The target is a cold-shock protein from Alphaproteobacteria: MASGEVLWFDEERGFGFIRPHLGPRDVFVHISTLGETGLTTLVPGARVDFELTQTGDGRLTAFGIRLAERPRKRRA

The starting binder is a nanobody, numbered sequentially along its chain: EVQLQASGGGLVQAGGSLRLSCAASGSFSWIVYWAWYRQSPGKERELVAKSEHLTTTYADSVKGRFTISNDAAKNTVDLQMNSLKPEDTAVYYCNALFYYSSGDYRKLYDVWGQGTQVTVSS

In silico complex, binder last:
């Protein structure tokens, strides 16, 4: 299980990229992999957990993407 | 900068086969998708086949006759065209979306190759 932060996601084209917390290369995500976890899109800056795989062209691809719960400060 | 070069077109009799090939060159991190389009005189350019992620899509008119495939080691995409019909006569274009990432710089390049003529005679 890897984690990272969404760089951007293009809803019309159906793909985007994640900056992983560990490692130097961006991770590709396709809209077709969002449905299993109940997502329809990704918002830039969102923290996510995902499974990482490498395709035959060397591309890092994310599967099973879930939003990580972001820390929130309560209003006083 | 990135480029695409298509080859393999020509004249063939109906029922015959042709294999188109397209090669990518230049500086990029990876190719997001490959596609083949075609355009007949007087008509709009139409998608023939697309390979994106683990999904392959074909126009209905070519399903079962055409096969798109790519070779990641060579950065090429092919279109195998079998059982060709006169209606398949068109200029065929390869298309790819390239991704480049270096440091904080990231860019997508939507690139088209030159057209290659395919003519299918009766």
């Amino acid at each position: 299980m890897a984690s990272g932060e969404v760089l951007w996601f293009d809803e019309e084209r159906g793909f985007g990229f994640i900056r992983p917390h560990l490692g130097p290369r961006d991770v590709f995500v396709h809209i077709s992999t969002l449905g299993e976890t109940g997502l329809t899109t990704l918002v830039p800056g969102a923290r996510v957990d995902f499974e990482l795989t490498q395709t035959g062209d060397g591309r890092l691809t994310a599967f099973g993407i879930r939003l990580a719960e972001r820390p929130r400060k309560r209003r006083a | 900068e990135v480029q695409l070069q298509a080859s393999g077109g020509g004249l063939v009799q109906a029922g015959g086969s042709l294999r188109l090939s397209c090669a990518a060159s230049g500086s990029f991190s990876w190719i997001v998708y490959w596609a083949w389009y075609r355009q007949s005189p007087g008509k709009e350019r139409e998608l023939v086949a697309k390979s994106e992620h683990l999904t392959t899509t074909y126009a209905d008119s070519v399903k079962g006759r055409f096969t798109i495939s790519n070779d990641a080691a060579k950065n090429t995409v092919d279109l195998q065209m079998n059982s060709l019909k006169p209606e398949d006569t068109a200029v065929y274009y390869c298309n790819a979306l390239f991704y480049y990432s270096s440091g904080d710089y990231r860019k997508l390049y939507d690139v088209w190759g030159q057209g290659t003529q395919v003519t299918v005679s009766s």

Every structure and outcome here is a computed prediction, and none rests on measurement.

What does Glu52→Tyr + Tyr99→Ile do to the binder? Glu52, in CDR2, rests against target His30, while Tyr99, in CDR3, touches target Phe17 and hydrogen-bonds to Asp26. Predicted affinity decreases, so the starting design remains the baseline. The model cannot place this variant reliably. Losing the hydrogen bond may matter, but the step does not separate the edits.

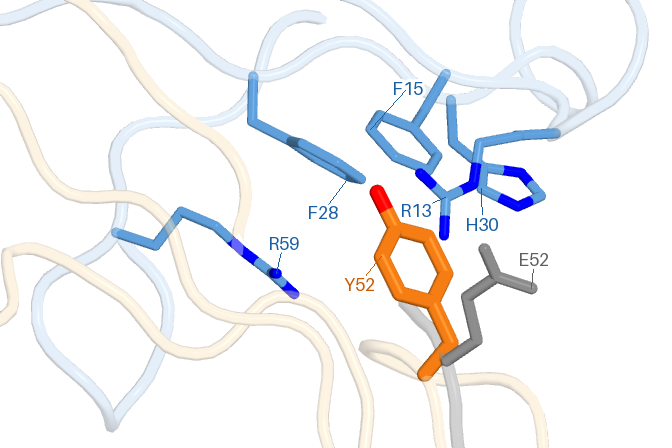
Glu52→Tyr overlaid on the earlier pose, with the old side chain gray, the new one orange, and target Arg13, Phe15, Phe28, His30 and Arg59 blue. Each close-up shows one of several predicted models, with close polar atoms joined by dashes; a bond that most other predictions lack is treated as absent in the text.

How about Trp30→Met + His53→Phe? Trp30, in CDR1, contacts target Phe17 and Arg59; His53, in CDR2, meets target Phe28, His30, Thr33 and Phe63. Predicted binding is stronger, and both edits enter the baseline. Met30 keeps the old contacts and adds target Phe28, while Phe53 trades target Phe63 for Thr61. Binder Tyr99 gains target Trp8, and binder Glu52 leaves target His30. Both new side chains plausibly suit this aromatic surface, though neither can claim the credit alone.

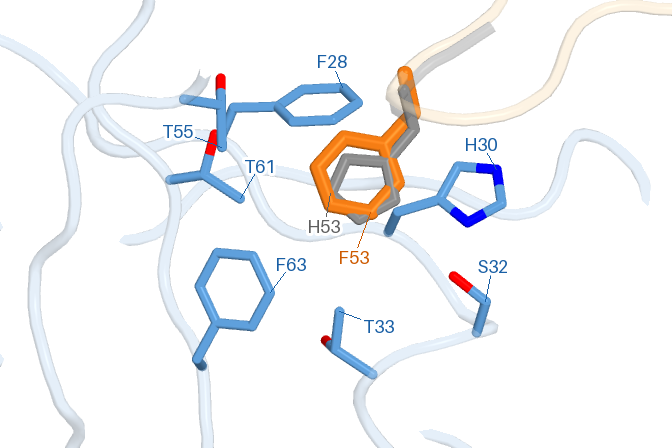
His53→Phe among target Phe28, His30, Thr33, Thr61 and Phe63.

What follows from Phe53→Trp + Leu97→Asn? Phe53 lies against target Phe28, His30, Thr33 and Thr61, and Leu97, in CDR3, against target Phe15. The variant is less likely to bind, by the model, and is dropped. Trp53 adds target Thr55 and hydrogen bonds to His30 and Ser32, but Asn97 only grazes target Arg13 and Phe15. Binder Arg106 also loses its salt bridge to target Asp26. These losses may outweigh the new bonds.

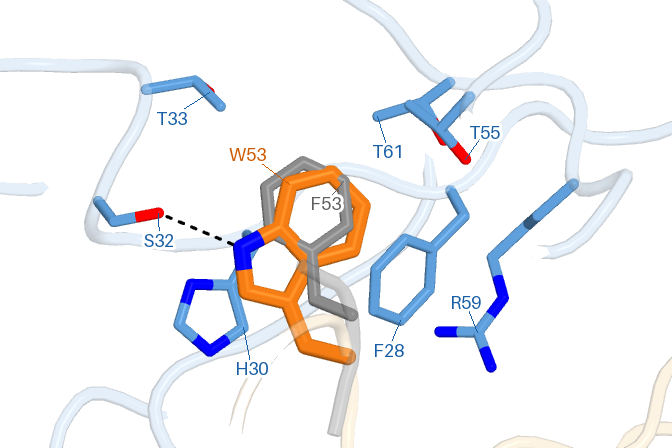
Phe53→Trp beside target Phe28, His30, Ser32, Thr33 and Thr55.

What if two side chains shrink, with Val32→Ala + Phe53→Leu? Val32, in CDR1, touches target Phe15 and bonds through its backbone to Arg59; Phe53 sits by target Phe28 and His30. Predicted affinity decreases sharply, and the baseline stands. No convincing bound arrangement emerges, perhaps because too little nonpolar surface remains to cover the target's rings.

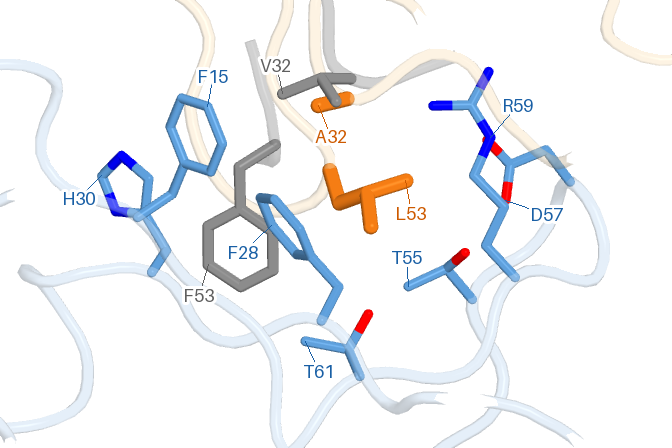
Val32→Ala + Phe53→Leu with target Phe15, Phe28, His30 and Arg59.

And Val32→Ile alone, enlarging the residue that touches target Phe15? Predicted affinity is essentially unchanged, so valine stays. Ile32 keeps the backbone bond and extends to target Phe17 and Phe28, while binder Phe53 picks up target Thr55. There seems to be room for the extra carbon, but added contact need not bring a benefit.

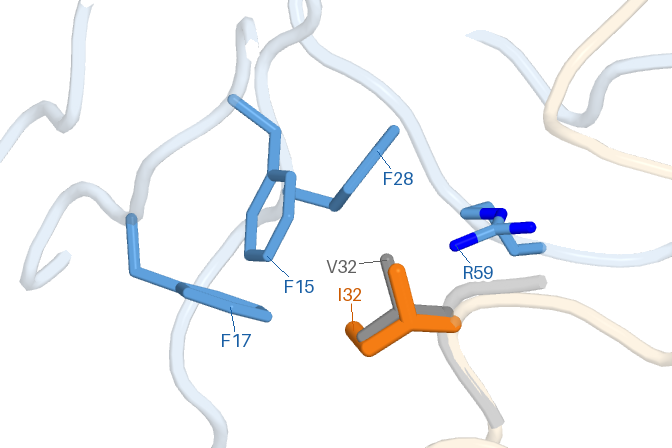
Val32→Ile near target Phe15, Phe17, Phe28 and Arg59.

Does Ser101→Asn matter, given that this CDR3 serine hydrogen-bonds to target Asp26? Predicted binding is weaker, and serine is retained. Asn101 bonds to the same aspartate, so the contacts do not explain the loss.

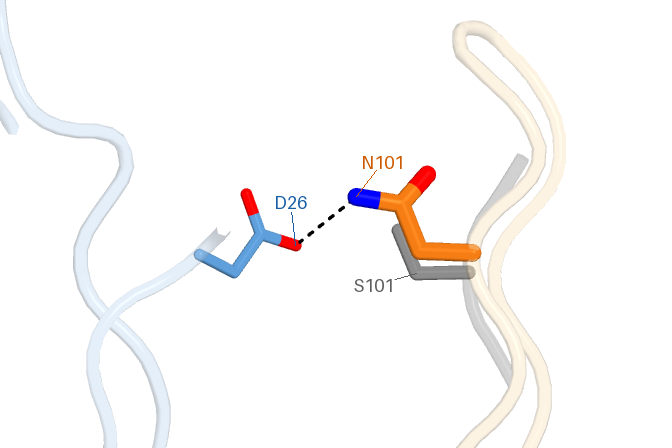
Ser101→Asn beside target Asp26.

What would you expect of Phe53→His + Leu97→Ile? Phe53 meets target Phe28, His30, Thr33 and Thr61, and Leu97 leans on target Phe15. Predicted affinity decreases, leaving the baseline intact. His53 exchanges the target threonines for Phe63, and Ile97 moves from target Phe15 to Arg13, although binder Val32 gains target Phe17. Either the more polar ring or isoleucine's different branching could be responsible.

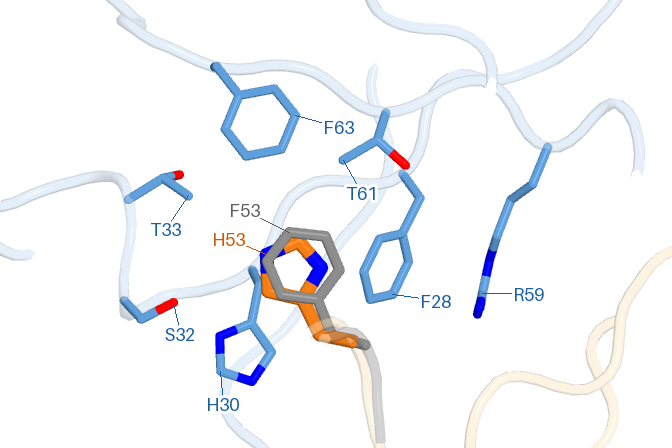
Phe53→His with target Phe28, His30, Thr33, Thr61 and Phe63.

Where does Arg106→Asn lead? This CDR3 arginine touches target Leu7 and forms a salt bridge with Asp26, while lying near target Arg19. Predicted affinity increases, and Asn106 joins the baseline. It gives up those contacts and hydrogen-bonds to target Trp8. The new bond and relief from repulsion between positive charges probably outweigh the salt bridge.

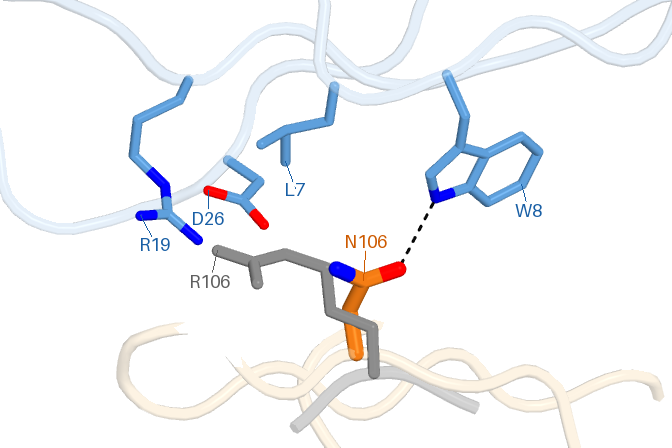
Arg106→Asn among target Leu7, Trp8, Arg19 and Asp26.

What does a hydroxyl change in Phe53→Tyr, where the ring contacts target Phe28, His30, Thr33 and Thr61? Predicted binding stays about level, and the baseline keeps phenylalanine. Tyr53 swaps target Thr33 for Thr55, and the backbone of binder Ile31 bonds to target Arg59. The shared ring appears to do the work.

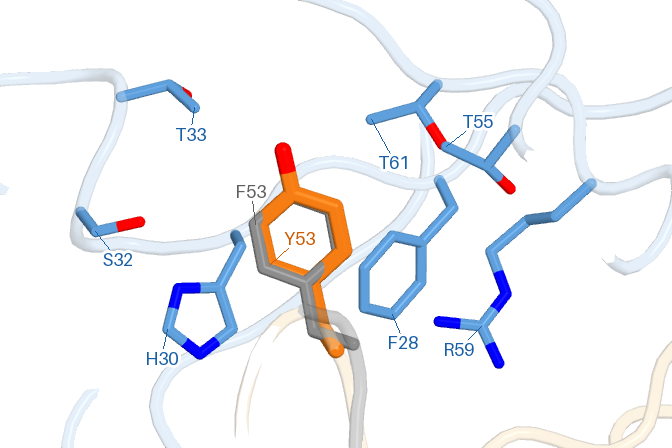
Phe53→Tyr against target Phe28, His30, Thr33, Thr55 and Thr61.

What about Phe98→Gly, at a CDR3 position with no consistent target contact? By the model, the variant is far less likely to bind, and it is discarded. Its placement on the target becomes uncertain. Phe98 may brace the loop that presents binder Leu97 and Tyr99, whereas glycine removes bulk and loosens the backbone.

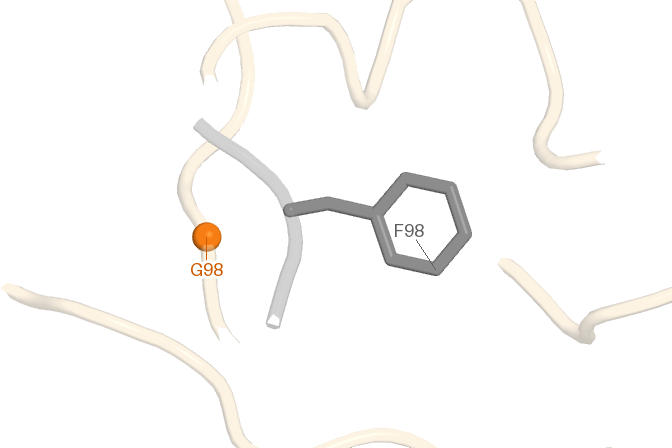
Phe98→Gly, with no target residue close enough to draw.

How does Tyr99→Phe + Leu108→Tyr fare? Tyr99 touches target Trp8, Phe17 and Asp26, hydrogen-bonding to the last; Leu108, also in CDR3, lies on target Trp8 and Phe15. Predicted binding is much weaker, and neither edit is kept. The model settles on no dependable complex. Phe99 lacks the bonding hydroxyl and Tyr108 may crowd the target's rings, so either could be at fault.

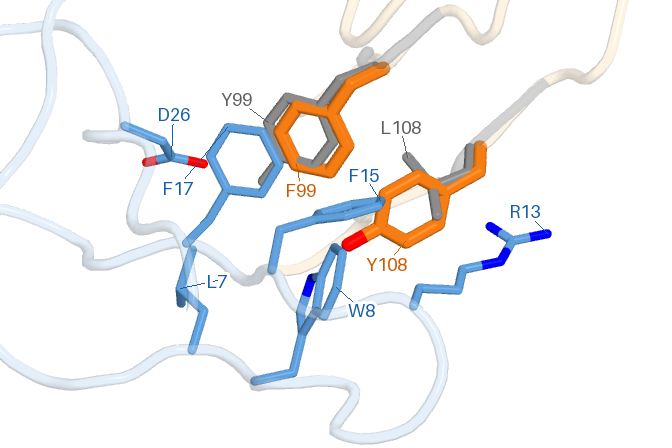
Tyr99→Phe + Leu108→Tyr overlaid on the earlier pose, with target Trp8, Phe15, Phe17 and Asp26.

And Phe53→Asp + Tyr99→Phe, altering the ring beside target Phe28 and His30 along with the one bonded to target Asp26? Predicted affinity decreases steeply, and the baseline holds. Again the binder cannot be positioned with confidence. Burying a charge against a nonpolar ring is generally costly, and that may compound the missing hydroxyl.

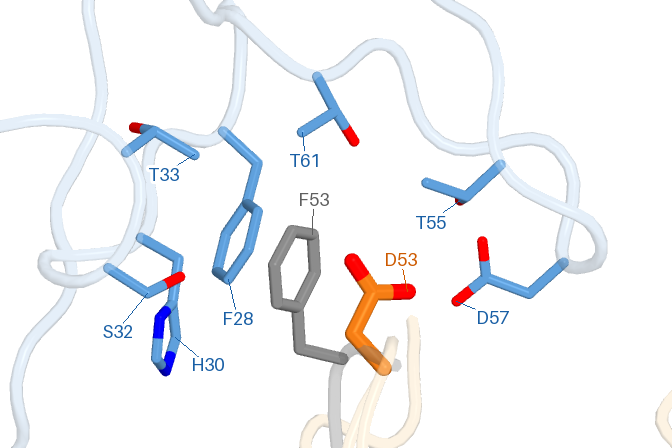
Phe53→Asp near target Phe28, His30, Thr55, Asp57 and Thr61.

What happens with Glu52→Phe, when the glutamate now only brushes target Arg13? The design is more likely to bind, by the model, and becomes the baseline. Phe52 nestles against target Phe15, Phe28 and His30. Binder Ile31 regains its backbone bond to target Arg59, and binder Leu54 reaches target Gly56. The ring probably covers an aromatic patch that glutamate uses poorly. This suggests, without proving, that Ile99 accounts for the loss in the first step.

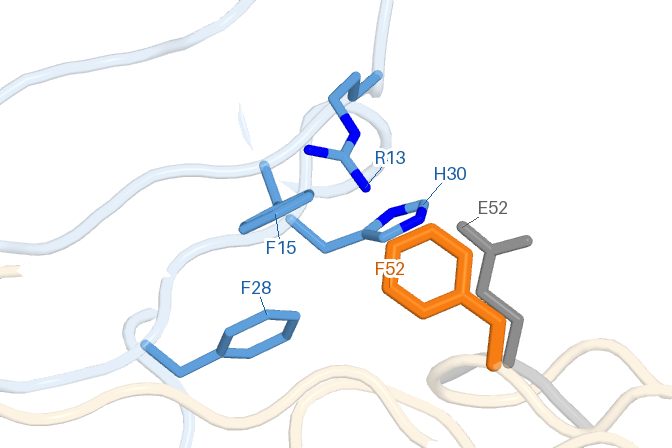
Glu52→Phe with target Arg13, Phe15, Phe28 and His30.

How does the interface respond to Met30→Lys, replacing the side chain that spans target Phe17, Phe28 and Arg59? Predicted binding is far weaker, so methionine stays. Lys30 retains only target Phe17. Binder Leu54 also leaves target Gly56, and binder Gly103 loses a backbone bond to target Arg19. Lysine is similarly long and flexible, but its charge likely sits badly among these rings and near target Arg59.

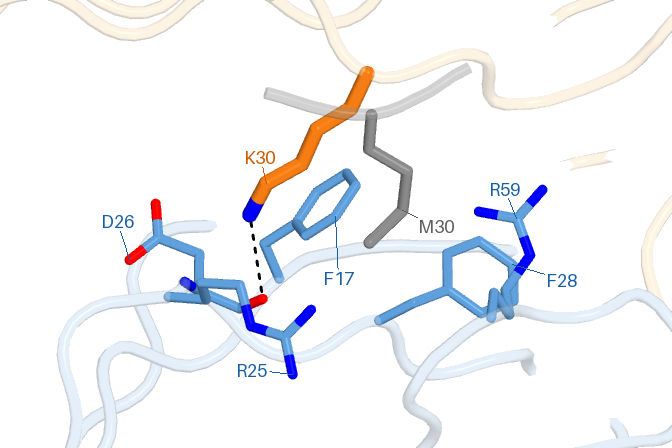
Met30→Lys near target Phe17, Arg25, Asp26, Phe28 and Arg59.

What comes of Ile31→Asp, at a CDR1 residue that bonds to target Arg59 through its backbone? Predicted affinity decreases greatly, and the edit is set aside. The model offers no trustworthy placement. Aspartate could make the same backbone bond, so the contacts give no explanation; isoleucine may help hold the loop in shape.

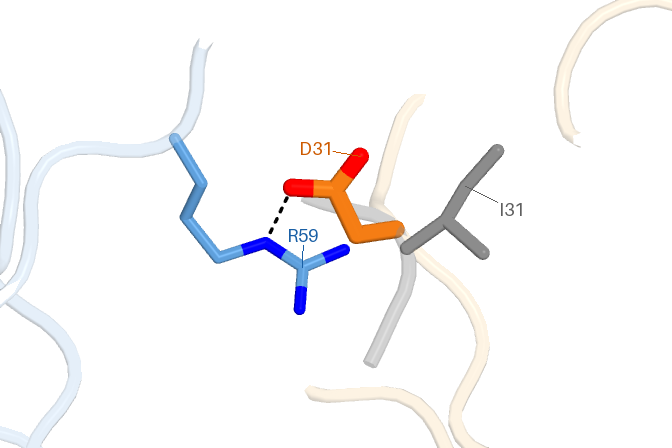
Ile31→Asp beside target Arg59.

What is the effect of Val32→Ala + Leu97→Ile? Both original residues touch target Phe15, and Val32 also reaches target Phe17. This variant is much less likely to bind, by the model, and is not carried forward. Ala32 keeps its backbone bond but loses target Phe17, while Ile97 touches target Arg13 and Phe15. Binder Phe53 shifts from target Thr55 to Phe63, and binder Leu54 loses target Gly56. A poorer central fit may be disturbing CDR2 as well.

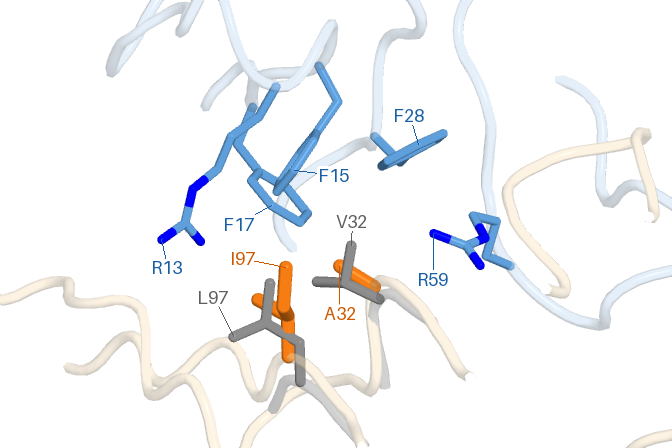
Val32→Ala + Leu97→Ile with target Arg13, Phe15, Phe17, Phe28 and Arg59.

What about Tyr99→Pro, where tyrosine lies against target Trp8 and Phe17 and bonds to Asp26? Predicted binding is drastically weaker, and the baseline is unchanged. No reliable complex appears. Proline offers neither an aromatic ring nor a hydroxyl, and it may also distort CDR3.

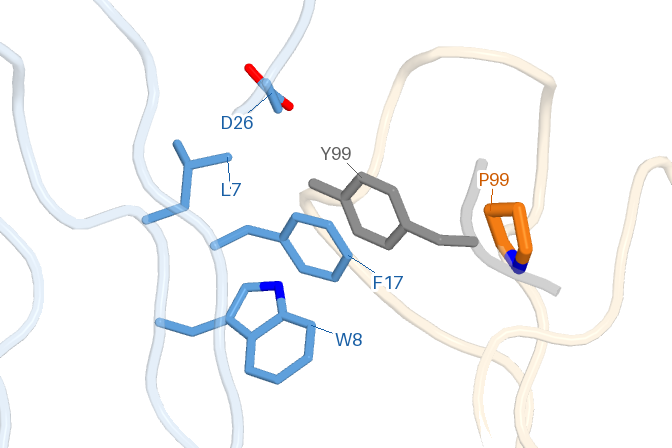
Tyr99→Pro near target Leu7, Trp8, Phe17 and Asp26.

The best design carries Trp30→Met + Glu52→Phe + His53→Phe + Arg106→Asn. Its predicted binding is far stronger than the starting design's, although confidence in the modelled interface is only moderate.

Its sequence is: EVQLQASGGGLVQAGGSLRLSCAASGSFSMIVYWAWYRQSPGKERELVAKSFFLTTTYADSVKGRFTISNDAAKNTVDLQMNSLKPEDTAVYYCNALFYYSSGDYNKLYDVWGQGTQVTVSS

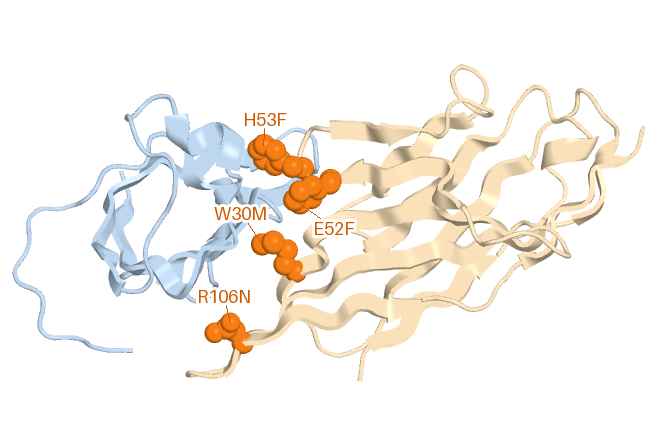
The final complex, with the target pale blue, the binder pale orange, and side chains that differ from the start as orange spheres.

So what does this target want from a binder? The predictions favor uncharged, largely nonpolar cover for its Trp8, Phe15, Phe17, Phe28 and His30. On the binder, that means methionine at 30, valine or isoleucine at 32, phenylalanine at 52, and phenylalanine or tyrosine at 53. They also favor keeping Leu97 and Leu108, though these are only changed in paired edits.

Around that core, the predictions favor hydrogen bonds from neutral groups: binder Tyr99 and Ser101 to target Asp26, binder Asn106 to target Trp8, and the CDR1 backbone to target Arg59. Binder Ile31 and Phe98 are worth preserving, probably as loop supports. The predictions argue against lysine at 30, aspartate at 31, glutamate at 52, asparagine at 101, arginine at 106 and replacing Tyr99. Less certainly, since the evidence comes from paired edits, they also argue against alanine at 32 and a nonaromatic side chain at 53.